# Side-chain swaps in a minibinder against a Bacteroidales SGNH hydrolase-type esterase domain-containing protein

Target sequence: MKHLFFALLYFFATVATAQTLSEYPDFERYQKDNERIIQNKTYPKVIFIGNSITDGWASKRPVFFTGHQFLGRGISGQTSPQLLLRFQKDVIDLKPKAVVINIGTNDIAENTGKYSIEYTVSNIKSMVELAKSHKIKVYLSSVLPVDVYPWRKDITDAVKQIYELNVRIRQLAKAKHVHYIDYFSEMSKENGGMIDEYTYDGVHPTDKGYEVMEKIVLSAIK

Starting binder sequence: SLSLKEVFEVLKALKELFKAFKDELDEDEKQAFFKVFKQFVKIFRRAKRRENTEESEELKKKLKEEIKEVFGDNPEQEEELISELEI

In silico complex, binder last:
Amino acid sequence: MKHLFFALLYFFATVATAQTLSEYPDFERYQKDNERIIQNKTYPKVIFIGNSITDGWASKRPVFFTGHQFLGRGISGQTSPQLLLRFQKDVIDLKPKAVVINIGTNDIAENTGKYSIEYTVSNIKSMVELAKSHKIKVYLSSVLPVDVYPWRKDITDAVKQIYELNVRIRQLAKAKHVHYIDYFSEMSKENGGMIDEYTYDGVHPTDKGYEVMEKIVLSAIK
Amino acid sequence: SLSLKEVFEVLKALKELFKAFKDELDEDEKQAFFKVFKQFVKIFRRAKRRENTEESEELKKKLKEEIKEVFGDNPEQEEELISELEI
Repeated sequence: MKHLFFALLYFFATVATAQTLSEYPDFERYQKDNERIIQNKTYPKVIFIGNSITDGWASKRPVFFTGHQFLGRGISGQTSPQLLLRFQKDVIDLKPKAVVINIGTNDIAENTGKYSIEYTVSNIKSMVELAKSHKIKVYLSSVLPVDVYPWRKDITDAVKQIYELNVRIRQLAKAKHVHYIDYFSEMSKENGGMIDEYTYDGVHPTDKGYEVMEKIVLSAIK
Repeated sequence: SLSLKEVFEVLKALKELFKAFKDELDEDEKQAFFKVFKQFVKIFRRAKRRENTEESEELKKKLKEEIKEVFGDNPEQEEELISELEI
């Protein structure tokens, strides 16, 4: 009896592995919209690329994006190496004047493996170099404040890791002569987590959280 | 690649597989099942983002009910799966 259970579980595990590998960068997520933009030559002014914070921003607040010729290219759960893999298709090929990059929180949460600050910074640096080589302005944003990741409560040093990563992102922006956007300072509370009104789970912004981010980014982009 | 509806049917099949054998499984075996189920919850989340419709919202509600049905006796695992689904 248990042999049948494990035979079937192994089969499902194999299917899950194959599907997950085929979706690692998730090229399909924006493929049709990218083709439409390229065919119609409706290139955006600014692309926002990132993870669930960017993904949710575009879905919850579409008027902010359409009203400024901004385009959202966030994919929930993604880490810096996954962003780098799709950077050509989801940013470069769409010929924006600028890109805003918000990435690193899922690296710290270990969504795709053990966290390495050097690896995360290296991936962000590569995206900066790619964007600059195509004359795209770069805005590097801070990782938002997080005290506890609800899906990885075993990570007890998220506040420290986010602070250290944000120091490195700011240093990279200075070294590469690109812009830094500081969401963190306006959104953090004393313990290093996000102000309660700006998040519903300690990680993801509410509408009020996104309104603060919009004010900050518009001031930086003009 | 699997459609959102196909992934949901896999999750239903995994639920039925667990129900059929749960009294024979030890903790390590239940953990192995949890890991596989979690991988399909991740796949579901990604597929839903590509098929964002009223039907996809209904399937998400049904998946939350299945998670509670299978993992309701383990609040940490239930919460982990719900958090994964909401990423």

All structures and binding outcomes described here are computed predictions, not measurements.

1. Phe33→Val/Arg49→Lys/Glu76→Asp ranks better than the starting binder and becomes the baseline, the design from which further mutants are made. Binder Val33 keeps the contact with target Phe5 and adds target Leu9. Binder Lys49 retains the salt bridge to target Asp55 and hydrogen bond to target Ser76, and also lies against target Arg29. Binder position 76 makes no lasting contact in either form, and binder Phe21 loses target Leu4. A closer fit at 33 or 49 may explain the gain.

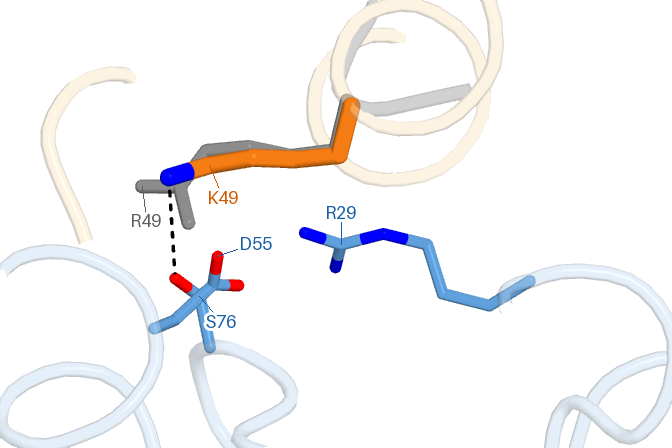
Arg49→Lys, with the old side chain in gray, the new one in orange, and target Arg29, Asp55 and Ser76 in blue. Only one of the repeated predictions is pictured each time, with dashes for its possible hydrogen bonds; the description keeps to bonds found in a majority of the models.

2. Phe21→Trp/Val33→Leu/Arg46→His/Lys49→Arg ranks far worse than the baseline. Binder His46 loses the salt bridge to target Glu23, while the restored Arg49 brings its positive charge close to that of target Arg29. Binder Trp21 trades target Met1 for Leu4, and binder Leu33 keeps the same partners. Binder Leu17 and Arg50 also lose some packing. Poorer charge pairing probably contributes.

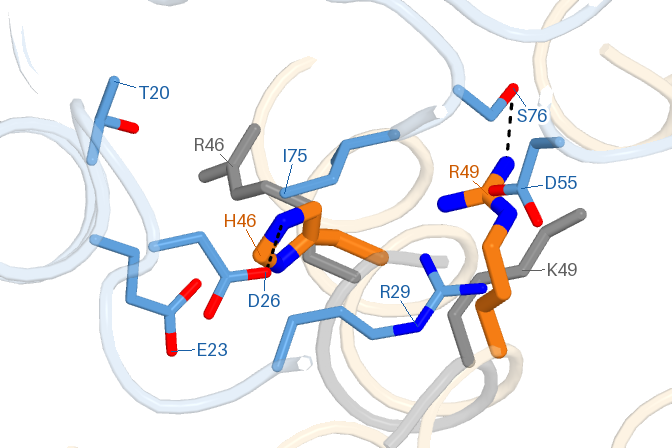
Lys49→Arg and Arg46→His near target Glu23, Asp26, Arg29, Asp55 and Ser76.

3. Leu25→Asp/Glu29→Lys/Val33→Leu/Ile43→Arg is predicted to be strongly deleterious. The mutant cannot be placed reliably on the target, so only the old contacts offer clues. Binder Glu29 pairs with target Lys2, which a lysine would likely repel. Binder Leu25 covers target Phe5, and binder Ile43 meets target Ala16 and Gln19, sites that seem ill suited to a charge.

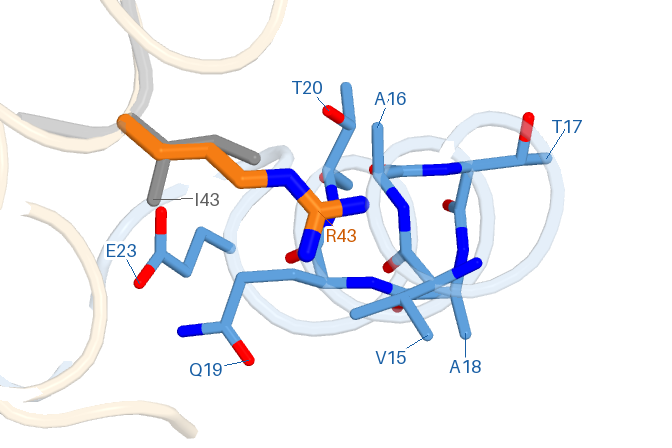
Ile43→Arg laid onto the baseline pose, near target Ala16, Gln19 and Glu23.

4. With Phe21→Ser/Ile43→Leu/Ser83→Ala/Ile87→Gln, the modelled interaction gets weaker. Binder Ser21 still meets target Phe5 but no longer reaches Met1, whereas binder Leu43 and Ala83 keep their partners. Binder Gln87 adds hydrogen bonds to target Asn111 and His204, and binder Lys38 and Arg45 gain bonds to the target backbone. Lost packing at binder position 21, and at Leu17, Lys49 and Arg50, may outweigh these polar gains.

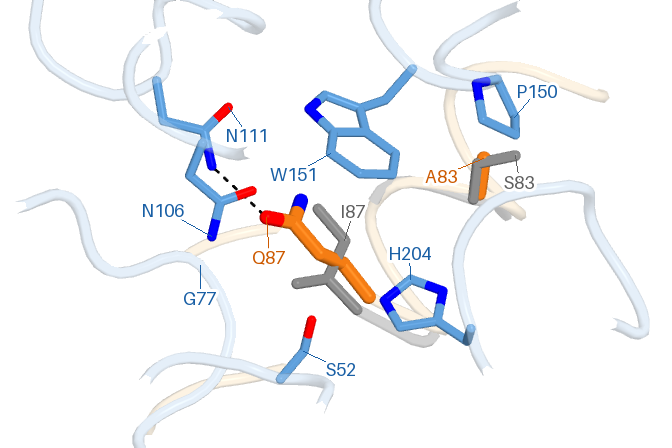
Ile87→Gln and Ser83→Ala with target Asn111, Pro150, Trp151 and His204.

5. Leu25→Val/Phe40→Trp/Arg46→Tyr/Ile87→Val is expected to hurt greatly, and its bound arrangement is uncertain. In the baseline, binder Phe40 nestles among target Phe12, Val15 and Ala16, where a larger indole ring may not fit. Binder Tyr46 also lacks the charge needed for the salt bridge to target Glu23.

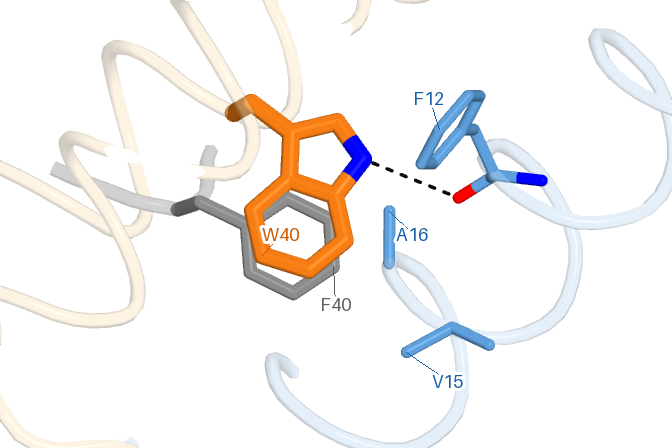
Phe40→Trp beside target Phe12, Val15 and Ala16.

6. Ala13→Trp/Ile43→Thr/Arg45→Leu/Ser83→Val ranks much worse and yields no dependable complex. Binder Ala13 adjoins target Phe12, so tryptophan could crowd that spot. Binder Thr43 would offer less nonpolar surface to target Ala16 and Gln19. Binder Arg45 only grazes the target in the baseline, leaving little direct contact to lose there.

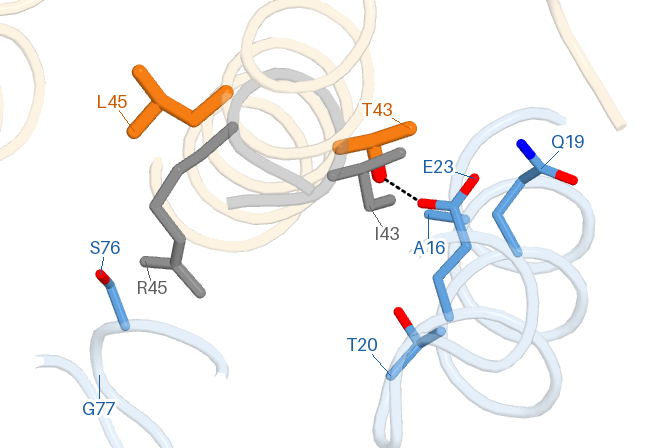
Ile43→Thr and Arg45→Leu with target Ala16, Gln19, Ser76 and Gly77.

7. Leu14→Met/Val36→Tyr/Gln39→Met/Ile87→His is predicted to be deleterious. Despite its size, binder Tyr36 loses target Phe12, keeping Leu9 and Ala13. Binder His87 holds the backbone hydrogen bond to target Ser76 but gives up packing against that residue and Trp151. Both new methionines keep their predecessors' partners, which points to binder positions 36 and 87 as the likelier causes.

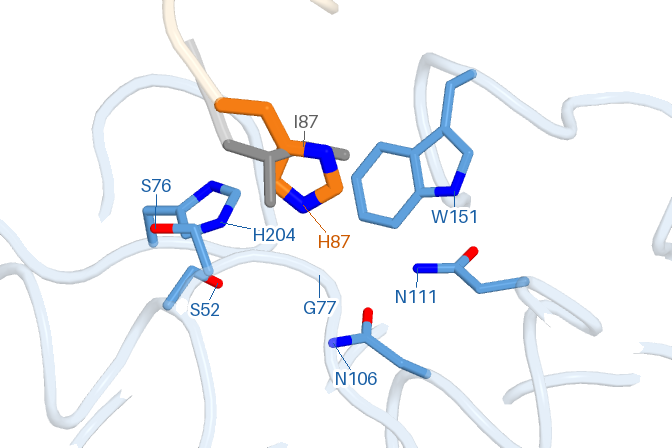
Ile87→His near target Ser76, Gly77, Asn111 and Trp151.

8. For Ile43→Gln/Arg45→Thr/Lys49→Tyr/Arg50→Gln, the modelled interaction gets far weaker, and no trustworthy binding geometry emerges. In the baseline, binder Lys49 pairs with target Asp55, and binder Arg50 with target Glu23 and Asp26. Neutral replacements cannot form these salt bridges, which plausibly loosens helix 2 from this acidic surface.

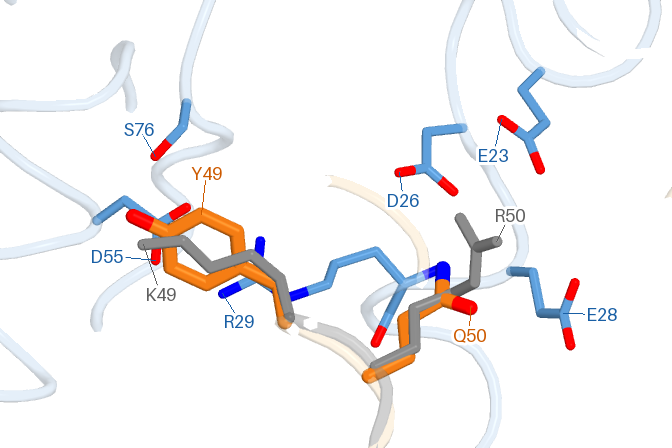
Lys49→Tyr and Arg50→Gln laid onto the baseline pose, with target Glu23, Asp26, Arg29 and Asp55.

9. Phe21→Ile/Val33→Ile/Ile87→Ala ranks worse. Binder Ile21 keeps target Met1 and Phe5 and adds Lys2, binder Ile33 has unchanged partners, and binder Leu25 gains target Phe6. The clear loss is at the binder's C-terminus, where Ala87 no longer bonds to target Ser76 or reaches Trp151. A methyl group may be too small to hold this end in place.

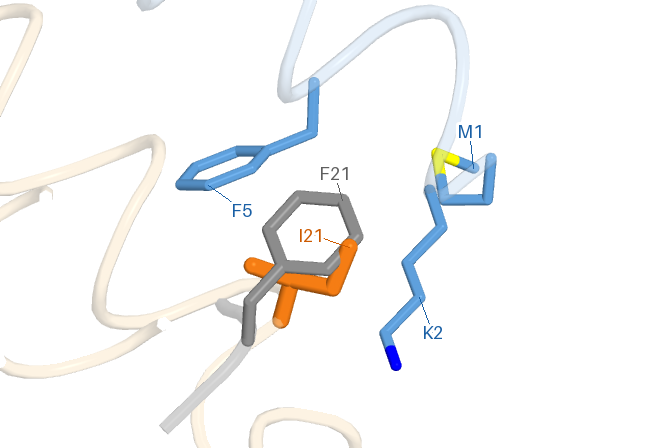
Phe21→Ile with target Met1, Lys2 and Phe5.

10. Leu14→Met/Val33→Thr/Phe40→Lys/Arg45→Gln is expected to hurt severely. Its position on the target is unresolved, but the old contacts suggest a cause. Binder Lys40 would put a charge among target Phe12, Val15 and Ala16, and binder Thr33 a hydroxyl beside target Phe5 and Leu9. Such nonpolar neighbours do little to compensate polar groups for shedding water.

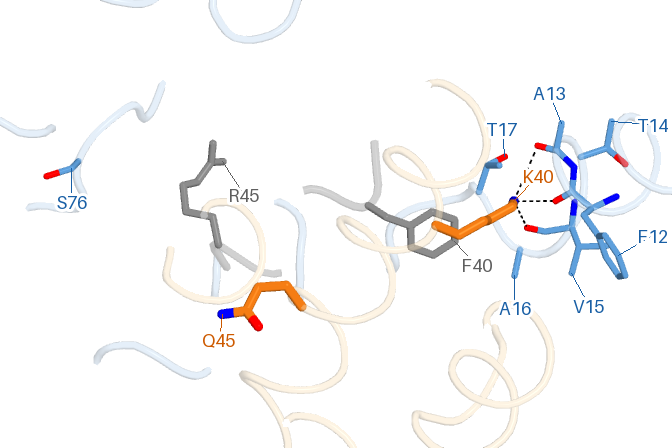
Phe40→Lys and Arg45→Gln with target Phe12, Val15, Ala16 and Ser76.

11. Gln39→Met/Pro75→Glu/Gln77→Asn/Ile87→Gln is predicted to be beneficial and becomes the baseline. Binder Met39 extends its contact from target Ala16 to Thr17. Binder Gln87 keeps the backbone bond to target Ser76 and the contact with Trp151, while adding contact with target Gly77 and a hydrogen bond to Asn111. Binder positions 75 and 77 have no persistent target partner. Met39 and Gln87 are thus the likelier contributors, although neither is isolated and each also occurs in a lower-ranked mutant (7 and 4, respectively).

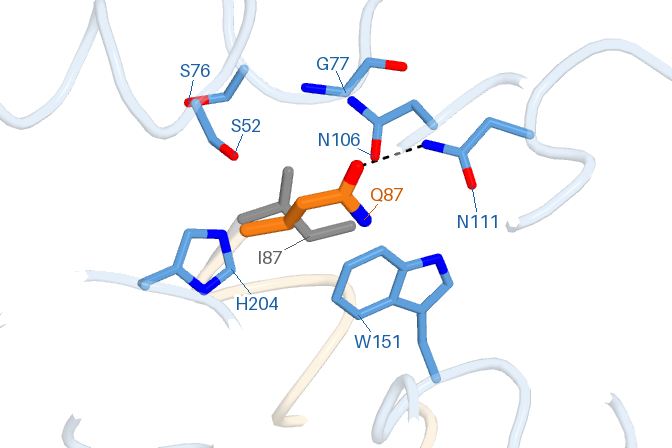
Ile87→Gln among target Ser76, Gly77, Asn111 and Trp151.

12. Leu2→Ala/Phe21→Ala/Arg50→Gln/Glu80→Pro ranks far worse than this baseline and has no reliable placement. Binder Gln50 cannot reproduce the arginine's salt bridges to target Glu23, Asp26 and Glu28. The alanines shorten side chains that meet target Gln19, Met1 and Phe5. Proline may also distort binder helix 4 where Glu80 touches target Trp151.

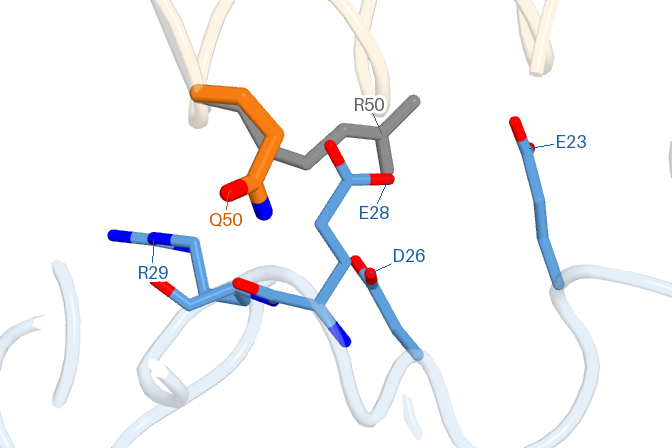
Arg50→Gln laid onto the baseline pose, with target Glu23, Asp26, Glu28 and Arg29.

13. Leu17→Glu/Arg50→Glu/Glu80→Asp makes the modelled interaction much weaker, leaving the new contacts undetermined. Binder Glu50 would face the acidic target residues that pair with arginine, so repulsion is likely. Binder Glu17 would place a carboxylate where leucine rests against the hydrophobic target residues Phe5 and Leu8.

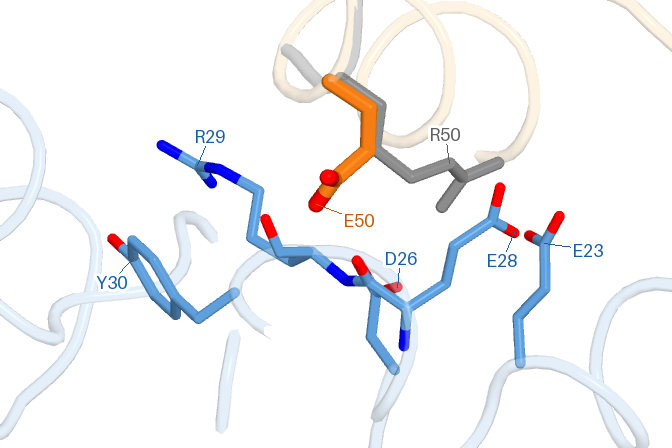
Arg50→Glu laid onto the baseline pose, near target Glu23, Asp26 and Glu28.

14. Phe21→Gln/Ile43→Tyr/Arg50→Asn is predicted to be highly deleterious, and the complex is too uncertain to interpret. Binder Asn50 has neither the charge nor the reach of arginine. Binder Gln21 would also bring a polar group to target Met1 and Phe5, and binder Tyr43 may be too bulky beside target Ala16.

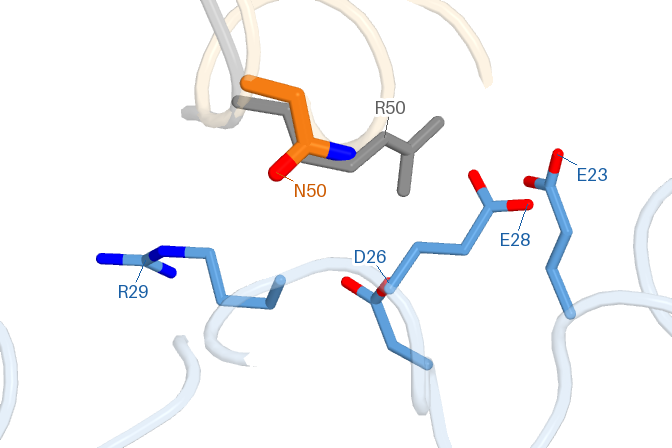
Arg50→Asn with target Glu23, Asp26, Glu28 and Arg29.

15. Ala13→Ser/Phe40→Leu/Glu79→Gln is expected to hurt. Binder Leu40 retains target Ala16 but loses Phe12 and Val15, suggesting that shape matters here as well as hydrophobicity. Binder Gln79 forfeits the salt bridge to target Lys153. Binder Ser13 makes fuller contact with target Phe12, apparently without making up for these losses.

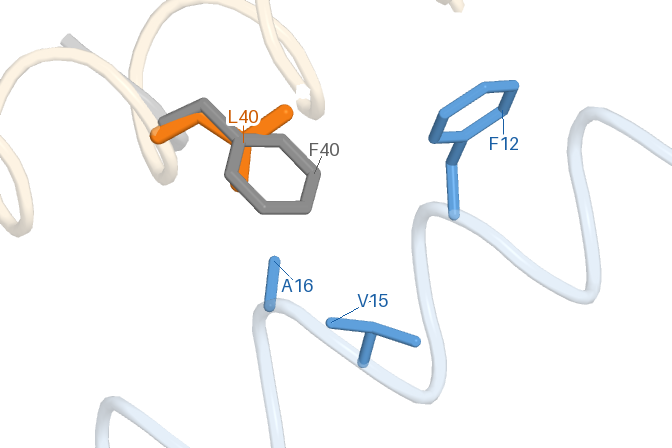
Phe40→Leu beside target Phe12, Val15 and Ala16.

16. Lys19→Leu/Met39→Gln/Lys42→Gly/Glu66→Asp ranks far worse. Binder Gln39 loses target Thr17, and binder Lys49 loses its hydrogen bond to target Ser76, although binder Lys38 and Asp76 gain polar contacts with target Trp151 and Lys153, respectively. The other swapped positions make no stable target contact before or after. These changes do not explain so large a drop; glycine may destabilize binder helix 2.

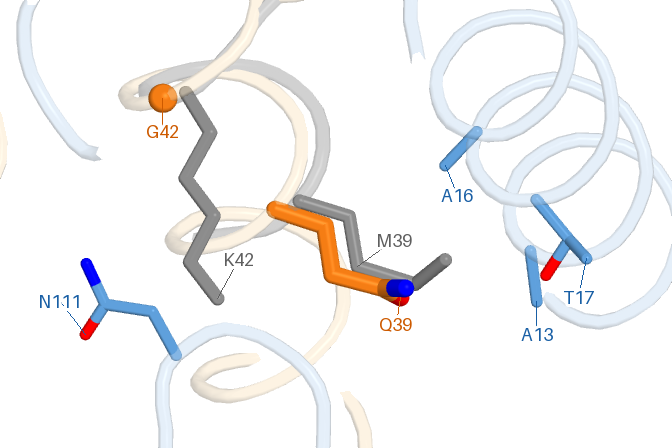
Met39→Gln and Lys42→Gly with target Ala13, Ala16, Thr17 and Asn111.

17. With Leu2→Met/Val10→Met/Lys64→Glu/Ser83→Ala, the modelled interaction gets stronger, and the mutant becomes the baseline. Binder Met10 reaches target Val15 as well as Phe12. Binder Met2 stays against target Gln19 but loses the backbone hydrogen bond, binder Ala83 keeps target Pro150 and Trp151, and binder position 64 still lacks a steady partner. Binder Ser1 gains a hydrogen bond to target Glu28, while binder Ala13 and Leu17 settle against target Phe12 and Leu9, respectively. Broader hydrophobic coverage by helix 1 is a plausible explanation.

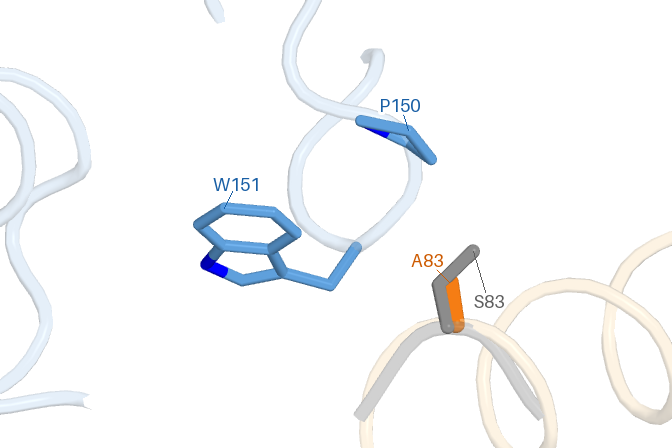
Ser83→Ala beside target Pro150 and Trp151.

18. Met2→Gln/Leu14→Val/Phe21→Gly/Glu86→His is predicted to be strongly deleterious. Binder Gly21 loses target Met1 and scarcely reaches Phe5, and binder Gln2 only brushes target Val15 and Gln19. Binder Val14 keeps target Phe12, and binder position 86 remains peripheral. Reduced packing at 2 and 21, perhaps compounded by glycine's flexibility within a helix, probably contributes.

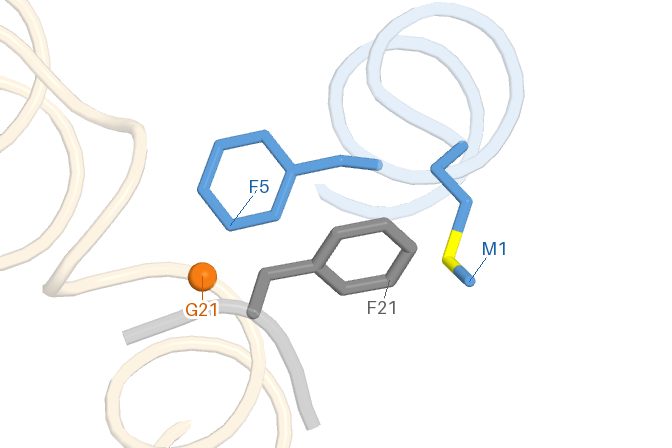
Phe21→Gly with target Met1 and Phe5.

The best design is mutant 17, which carries the swaps of mutants 1 and 11 along with its own. It ranks far better than the starting binder, and its interface is predicted with confidence.

Final binder sequence: SMSLKEVFEMLKALKELFKAFKDELDEDEKQAVFKVFKMFVKIFRRAKKRENTEESEELKKKLEEEIKEVFGDNEDNEEELIAELEQ

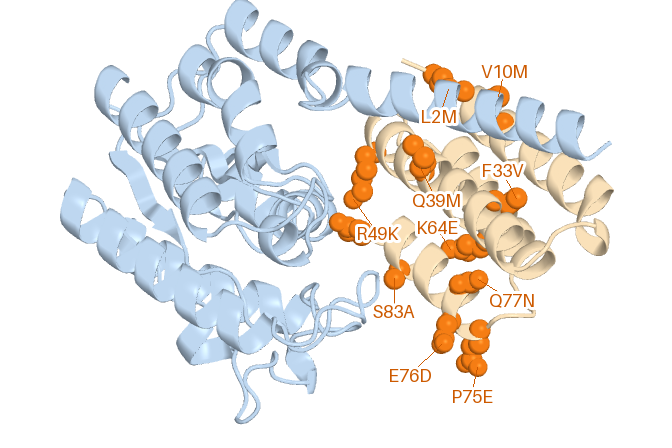
The final complex, with the target in pale blue, the binder in pale orange and side chains that differ from the start as orange spheres.

The predictions favor a broad nonpolar face against the target's N-terminal helix, from Phe5 through Leu9 and Phe12 to Ala16. The binder supplies Met10, Ala13, Leu14, Leu17 and Phe21 from helix 1, Leu25 from a loop, and Val33, Val36, Met39, Phe40 and Ile43 from helix 2. Phenylalanine appears preferred at 21 and 40, compact side chains at 13, 33 and 36, and the longer reach of methionine at 10 and 39. Because every mutant combines swaps, all single-position preferences are inferences.

Around this face, the predictions favor complementary charges. Binder Arg46 and Arg50 address the acidic patch at target Glu23 and Asp26, binder Lys49 pairs with target Asp55, and binder Glu29 and Glu79 pair with target Lys2 and Lys153, respectively. Near target Trp151, the preferred binder has a small residue at 83 and a glutamine at 87 that both packs and hydrogen-bonds. The changes to avoid are charged or polar groups within the nonpolar face, loss of positive charge at binder positions 46, 49 and 50, bulky rings at 13, 36 and 43, and glycine or proline within the contacting helices.